# Fitting a nanobody to a velvet domain

The nanobody covers a largely hydrophobic stretch of β-strands, bordered by polar loops and short helices, on a velvet domain-containing protein from *Ascoidea rubescens* DSM 1968.

Target sequence: MNSIKLNNAPFSYNFKIERQSICGRQSSHSTKRNLKGYNLVTLSTNNYHKDVKFLVCVYLLNEHGEHDELYQQYLDGQKLIKFFNSYPFTLNFNFSNLGIRKTGRWKLGYTLVVISPRDTENALIHITSNVIEVFSSKSYQYYL

Starting nanobody: EVQLVESGGGLVQAGGSLRLSCVASGIDVSIDFMAWYRQPPGNERDWVATIFFYFLVPADSVKGRFTVSRDNAKNTLYLQMNSLEPEDTATYYCWDFTKNIWGQGTLVTVSS

The predicted pose of the binder on its target:
Amino acid sequence: MNSIKLNNAPFSYNFKIERQSICGRQSSHSTKRNLKGYNLVTLSTNNYHKDVKFLVCVYLLNEHGEHDELYQQYLDGQKLIKFFNSYPFTLNFNFSNLGIRKTGRWKLGYTLVVISPRDTENALIHITSNVIEVFSSKSYQYYL
Amino acid sequence: EVQLVESGGGLVQAGGSLRLSCVASGIDVSIDFMAWYRQPPGNERDWVATIFFYFLVPADSVKGRFTVSRDNAKNTLYLQMNSLEPEDTATYYCWDFTKNIWGQGTLVTVSS
């Protein structure tokens, strides 16, 4: 009689950028200017437990992928998406209305946080976009 | 050595407030993804809130009553608990997502 081998494979989280902006016009407090295009990340996972929560955040990095506390004030828009109560096979995290209030070359950092009552299922996954170039309003008229 | 040490628990009357501290060593509180969890007596651990950078994501059960903050100079994470209810009675733990470590916990008892 063959024994039944239980699946001991760890939970997997395939977290990736499907679409990203490559440029934009500098945003301001008085005039919101979204980055060109849209920013979509996706999660595919084999963890279907109903009490597991998925949190995805986006934050600003310099062109070298480095975080600084001061950058947080430059990123506008929806920066946090939560899936606390659903189990589709692929989760879409569409970060709409993102704008950057500082000119220069930037990257977006995304972090998936997996939150579970069972700590063996907790996870943290970081991914980083390619460079996004943000122009002043004057410079932008010559871009494209 | 990586270590998290919680403190500030105690006995408090319903409607009262407490501030818990989580002092960290071997990690950088300013950039790490950290959380507060709690374990009510006889129950499983339950997520309370997650903090990273300036983002705070509370569980629905504590939204509006609990806030998380930090003091980067002291490498310390705080949980401010207001409008406490008997159902908030638990051992409170801080947790670091990067190092996958817990503190030893601090007990909060809310009397009716």
């Amino acid at each position: 009689m063959n024994s039944i081998k239980l699946n001991n494979a760890p939970f997997s989280y395939n977290f990736k950028i499907e679409r990203q902006s490559i440029c934009g016009r500098q945003s301001s407090h008085s005039t919101k200017r979204n980055l060109k295009g849209y920013n979509l990340v996706t999660l595919s996972t084999n963890n279907y437990h109903k009490d597991v929560k998925f949190l995805v955040c986006v934050y600003l990095l310099n062109e070298h992928g480095e975080h600084d506390e001061l950058y947080q004030q430059y990123l506008d828009g929806q920066k946090l998406i939560k899936f606390f109560n659903s189990y589709p096979f692929t989760l879409n995290f569409n970060f709409s209305n993102l704008g950057i209030r500082k000119t220069g070359r930037w990257k977006l950092g995304y972090t998936l946080v997996v939150i579970s009552p069972r700590d063996t299922e907790n996870a943290l996954i970081h991914i980083t976009s390619n460079v996004i170039e943000v122009f002043s309003s004057k410079s932008y008229q010559y871009y494209l | 050595e990586v270590q998290l040490v919680e403190s500030g628990g105690g006995l408090v009357q319903a409607g009262g407030s407490l501030r818990l501290s989580c002092v960290a060593s071997g990690i950088d509180v300013s950039i790490d993804f950290m959380a507060w969890y709690r374990q009510p007596p006889g129950n499983e651990r339950d997520w309370v809130a997650t903090i990273f950078f300036y983002f705070l994501v509370p569980a629905d059960s504590v939204k509006g009553r609990f806030t998380v903050s930090r003091d980067n100079a002291k490498n310390t994470l705080y949980l401010q608990m207001n409008s406490l209810e008997p159902e908030d009675t638990a051992t409170y733990y801080c947790w670091d997502f990067t190092k996958n470590i817990w503190g030893q916990g601090t007990l909060v008892t809310v009397s009716s």

Every structure and binding outcome here is predicted, not measured. Each variant is compared with the template, the best design so far. Numbering is sequential along each chain rather than by an antibody scheme, and residues are the nanobody's unless marked as the target's.

## CDR2 and the strand surface

Problem: What does Thr50→Asp do in CDR2?

Solution: Predicted binding is much weaker. Thr50 grazes target Ile115, whereas the variant cannot be placed reliably. Burying a charge beside hydrophobic side chains is probably costly.

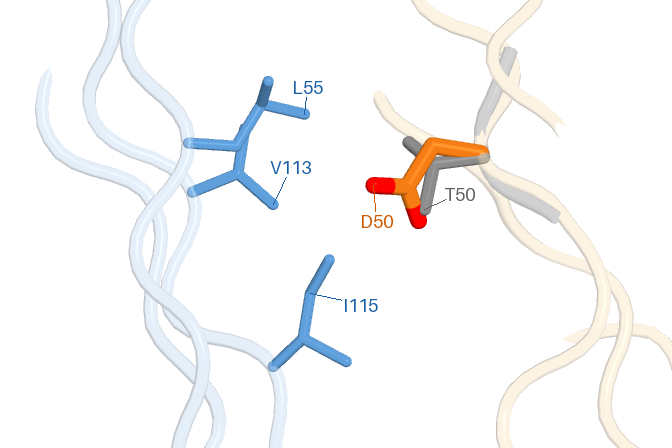
Thr50→Asp overlaid on the template's pose, with the old side chain gray, the new one orange, and target Leu55, Val113 and Ile115 blue. Throughout, dashed lines are the polar contacts of just the one model drawn; the text counts only contacts that most of the models share.

Problem: How do Phe55→Asp and Val57→Trp fare together?

Solution: They weaken predicted binding greatly. Phe55 rests against target Lys79, which aspartate hardly reaches. Trp57 keeps target Leu55 and Leu80 and adds its Cys57, but framework Trp47 loses target Phe84. Either mutation could be responsible.

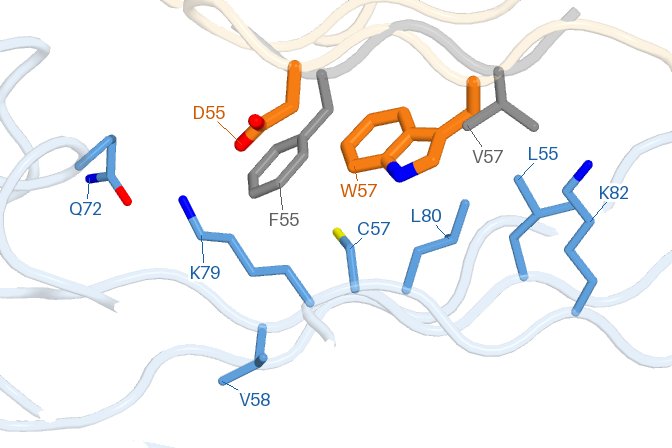
Phe55→Asp and Val57→Trp near target Leu55, Cys57, Lys79 and Leu80.

## CDR3 and CDR2 across the site

Problem: What follows from Asn100→Arg in CDR3?

Solution: Predicted binding is stronger, and this variant becomes the template. Asn100 has no lasting partner, while arginine hydrogen-bonds to the backbone of target Asp119 and Asn122. Its length probably brings its donors within reach.

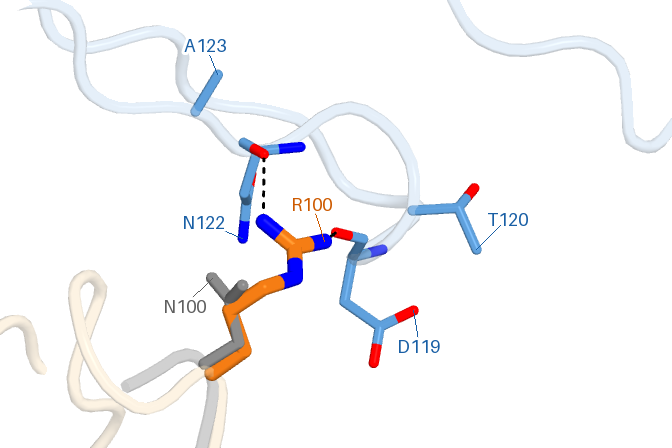
Asn100→Arg beside target Asp119, Thr120, Asn122 and Ala123.

Problem: What if Thr50→Trp accompanies Arg100→Ser?

Solution: Predicted binding falls sharply. Trp50 reaches target Lys53, Leu55, Phe84 and Ile115, but the nanobody shifts, and Ser100 lacks arginine's backbone bonds. Crowding and lost anchoring may both contribute.

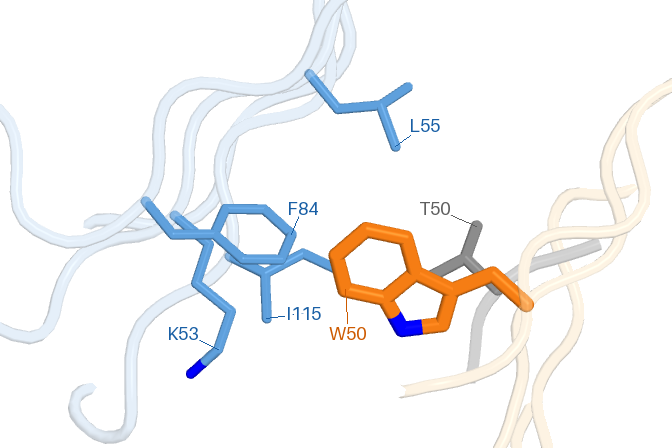
Thr50→Trp with target Lys53, Leu55, Phe84 and Ile115.

Problem: What comes of Thr50→Val, Phe53→Met, Phe55→Pro and Phe97→Gly?

Solution: The variant is predicted to bind much more weakly. Met53 retains target Tyr59 and His67, but Val50 and Pro55 have no stable partners. Gly97 gives up the ring's contact with target Val113, Ile115 and Asn122. Lost hydrophobic packing is a plausible cause.

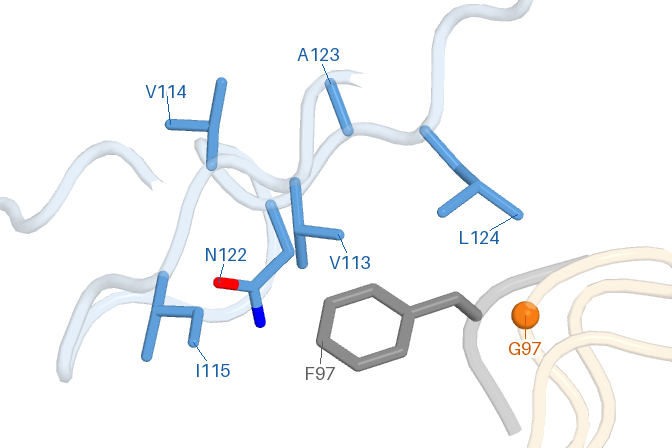
Phe97→Gly opposite target Val113, Ile115, Asn122 and Leu124.

## The aromatic side chains

Problem: How does the interface take Phe52→Tyr and Phe97→Trp?

Solution: Predicted binding weakens. Tyr52 trades target Leu55 for target Tyr59, and Trp97 adds target Ala123, while framework Tyr37 loses its hydrogen bond to the backbone of target Ser116. The larger side chains may unsettle the fit.

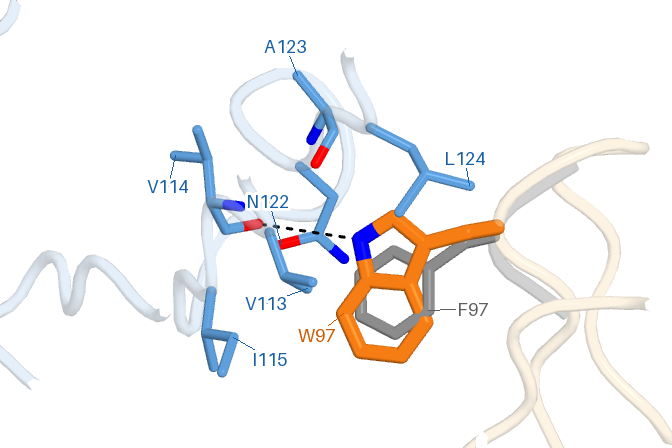
Phe97→Trp near target Val113, Asn122, Ala123 and Leu124.

Problem: What do Phe53→Trp and Phe55→Tyr do?

Solution: Predicted binding is about the same, so the template stays. Trp53 still meets target Tyr59 and His67, and Tyr55 keeps target Lys79 and Leu80. The new rings appear to do similar work.

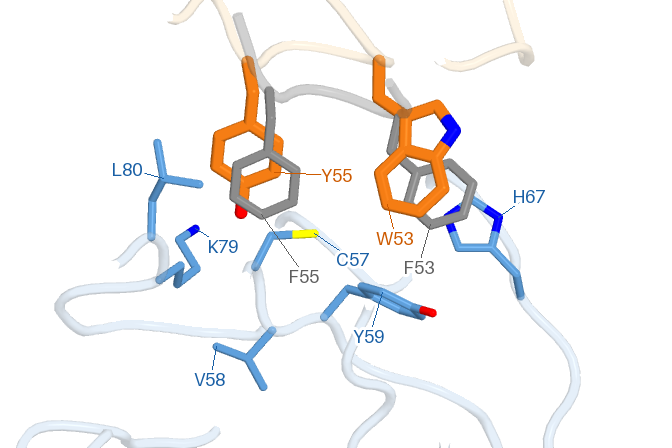
Phe53→Trp and Phe55→Tyr with target Tyr59, His67, Lys79 and Leu80.

Problem: What happens with Phe33→Met in CDR1 plus Phe55→Leu?

Solution: Much weaker binding is predicted. Met33 keeps target Val113 and Leu124 but loses its Thr111 and His126. Leu55 holds only target Cys57, releasing target Lys79 and Leu80. Hydrophobic character alone seems insufficient for this pair.

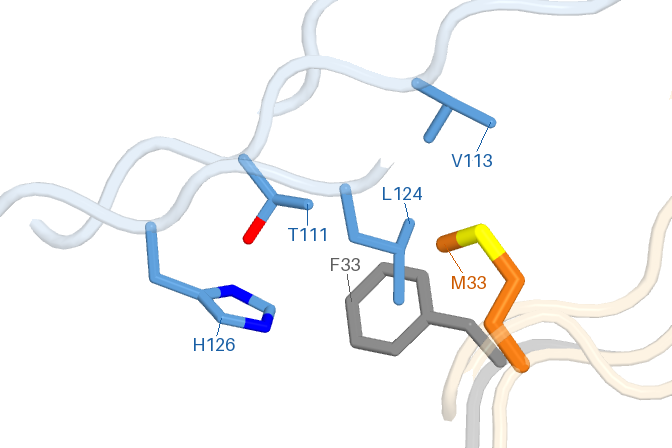
Phe33→Met facing target Thr111, Val113, Leu124 and His126.

## CDR1 and the neighbouring loops

Problem: What is the effect of Phe33→Val with Lys99→Asp?

Solution: Predicted binding strengthens, and both mutations enter the template. Val33 keeps the same partners that methionine does, while Phe52 gains target Tyr59 and Thr111, perhaps using the vacated space. Neither residue at CDR3 position 99 has a steady partner, though the charge reversal could matter.

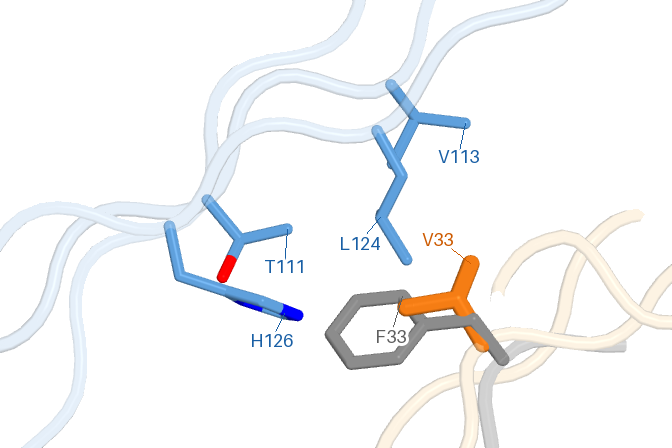
Phe33→Val facing target Thr111, Val113, Leu124 and His126.

Problem: How do Ile31→Asp and Leu56→Ile fare?

Solution: Predicted binding hardly moves, and neither is kept. These side chains have no consistent target contact before or after, which probably explains the tolerance.

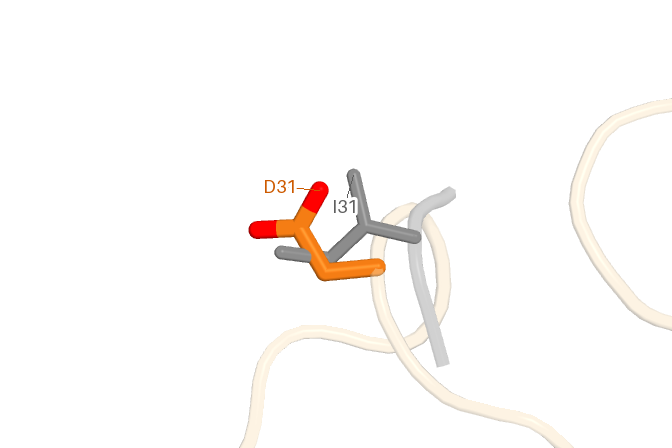
Ile31→Asp, with no target residue near enough to draw.

Problem: What follows from Asp32→His, Phe52→Gly, Phe53→Arg and Thr98→Asp?

Solution: Stronger binding is predicted, making this the template. His32 and Gly52 have no steady partners, Arg53 retains target His67, and Asp98 settles against target Leu124. Tyr54 now meets target Tyr59 and hydrogen-bonds to target His67, while Phe55 moves onto target Leu55. Removing the ring at 52 may let CDR2 resettle, but no mutation can be credited individually.

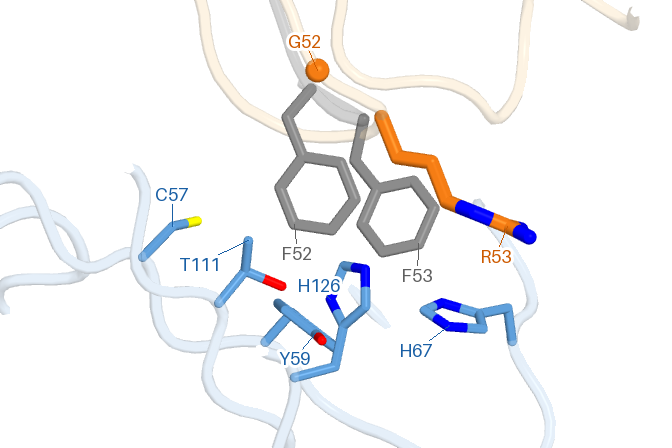
Phe52→Gly and Phe53→Arg near target Tyr59, His67, Thr111 and His126.

## Around target Asn122

Problem: What does Arg100→Tyr do?

Solution: Predicted binding is essentially unchanged, and arginine stays. Tyrosine lies against target Asn122 and bonds to its backbone, exchanging the bond to target Asp119 for one to target Ala123. Reaching the backbone seems more important than positive charge.

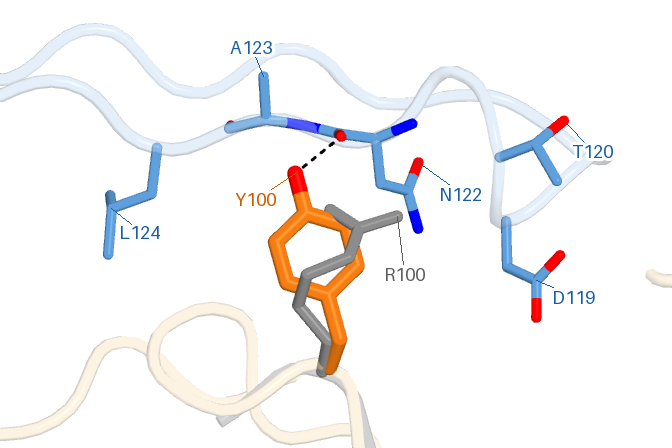
Arg100→Tyr beside target Asp119, Asn122 and Ala123.

Problem: What if Thr50→Pro accompanies Arg100→Ile?

Solution: Predicted binding is far weaker, and no dependable arrangement of the complex emerges. Isoleucine's side chain cannot replace arginine's hydrogen bonds, and proline may distort the backbone near target Val113 and Ile115.

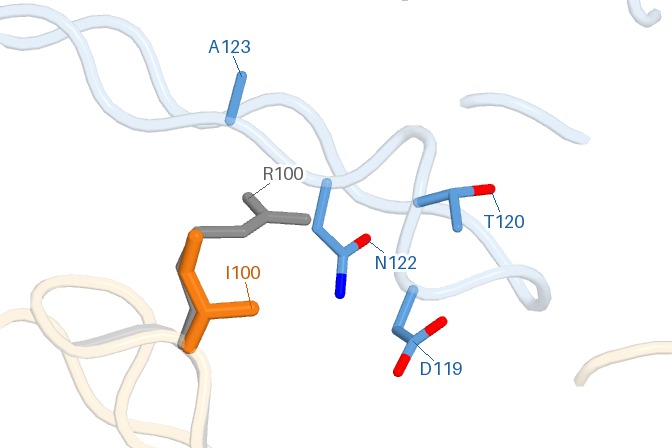
Arg100→Ile overlaid on the template's pose, near target Asp119 and Asn122.

## The hydrophobic strands and their rim

Problem: What comes of Arg53→Tyr and Phe55→Glu?

Solution: The pair greatly weakens predicted binding. Tyr53 adds target Tyr59, but Glu55 merely brushes the target where phenylalanine covers its Leu55, Cys57 and Val113. A carboxylate probably suits this nonpolar patch poorly.

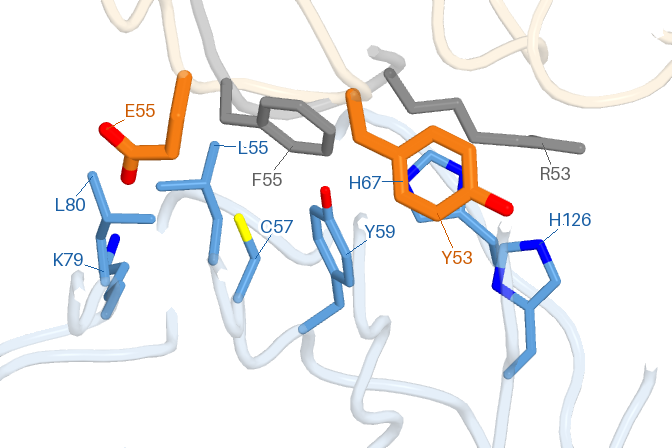
Arg53→Tyr and Phe55→Glu with target Leu55, Cys57, Tyr59, His67 and Lys79.

Problem: How does Phe97→Ser fare?

Solution: Predicted binding stays about level, and the template is retained. Serine keeps target Leu124 but loses its Val113 and Asn122, and Tyr37 loses its bond to target Ser116. The contacts do not explain this tolerance, which cautions against blaming earlier losses on that ring or bond alone.

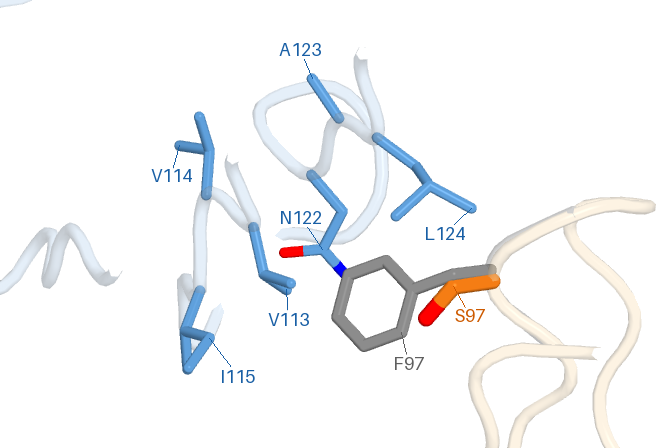
Phe97→Ser opposite target Val113, Asn122 and Leu124.

Problem: What do Phe55→Tyr and Phe97→Leu do together?

Solution: Predicted binding is weaker. Tyr55 loses target Leu55, and Leu97 loses target Val113. Framework Arg45 gains a salt bridge to target Asp119, but Trp95 leaves that residue and Tyr37 no longer bonds to target Asn122. These scattered losses may add up.

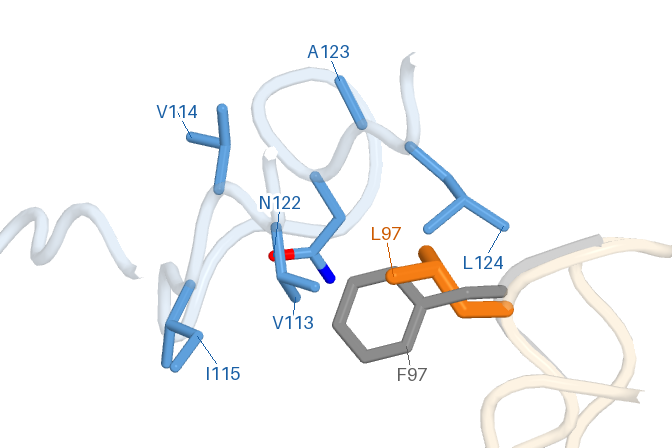
Phe97→Leu near target Val113, Asn122 and Leu124.

Problem: What happens with Asp28→Arg, Ser30→Lys, Ile31→Asp and Asp98→Asn?

Solution: Similar binding is predicted, so none is carried forward. The mutated CDR1 positions remain without steady partners. Asn98 touches target Leu124 as aspartate does, suggesting that this contact needs no charge.

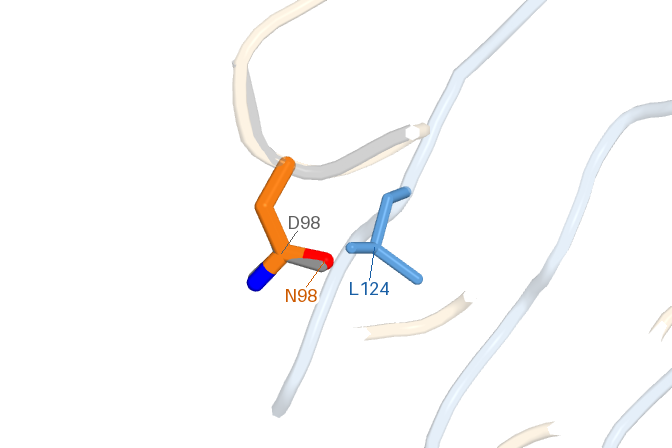
Asp98→Asn beside target Leu124.

Problem: What is the effect of Thr50→Ile, Arg53→His, Val57→Trp and Phe97→Tyr?

Solution: Predicted binding weakens. Ile50 presses on target Ile115, His53 bonds to target Glu69, Trp57 spreads to target Lys53 and Lys82, and Tyr97 bonds to the backbone of target Val114. However, Trp47 loses target Phe84, as in the other Trp57 variant. Added bulk may displace existing packing.

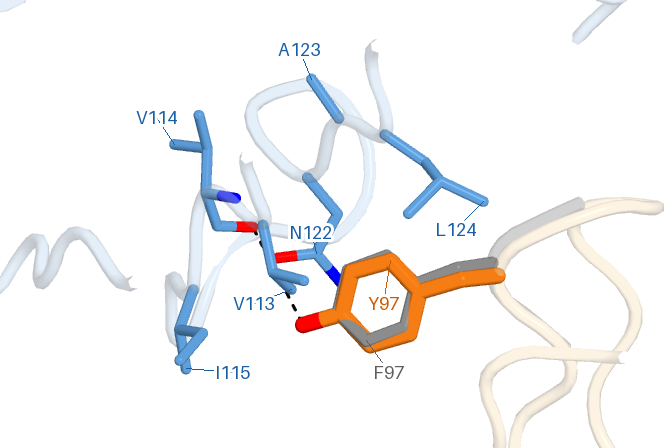
Phe97→Tyr with target Val113, Val114, Asn122 and Leu124.

## The whole interface

The best design carries Asp32→His, Phe33→Val, Phe52→Gly, Phe53→Arg, Thr98→Asp, Lys99→Asp and Asn100→Arg. Its predicted binding is much stronger than the starting nanobody's, and its interface is modelled with confidence.

Final nanobody: EVQLVESGGGLVQAGGSLRLSCVASGIDVSIHVMAWYRQPPGNERDWVATIGRYFLVPADSVKGRFTVSRDNAKNTLYLQMNSLEPEDTATYYCWDFDDRIWGQGTLVTVSS

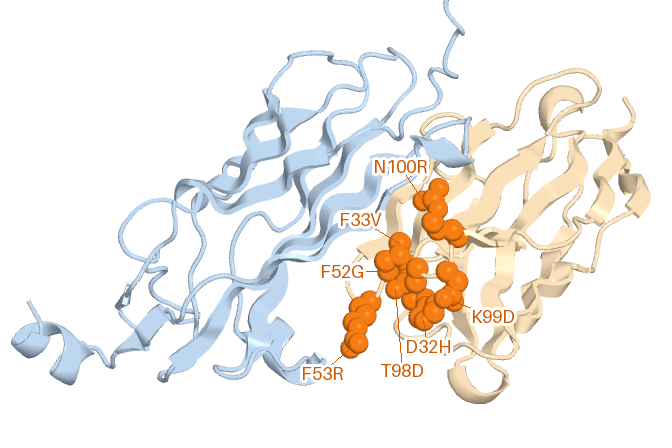
The final complex, with the target pale blue, the nanobody pale orange and the mutated side chains as orange spheres.

The predictions favor a hydrophobic centre with hydrogen bonds at its edges. Phe55, Val57 and Trp47 cover the patch around target Leu55, Phe84 and Val113, while Val33 meets target Leu124. Tyr54 bonds to target His67. Tyr37, Trp95 and Trp102 engage the target's Asp119–Asn122 segment, where position 100 does best with a long side chain able to bond to the backbone, such as arginine or tyrosine.

They also favor threonine at 50 and an aromatic ring at 55. Every variant departing from either has weaker predicted binding, although only Thr50→Asp is tested alone. Positions 53 and 97 are more permissive. Avoid acidic side chains against the hydrophobic strands, and be wary of extra bulk at 50 or 57, even when it adds contacts.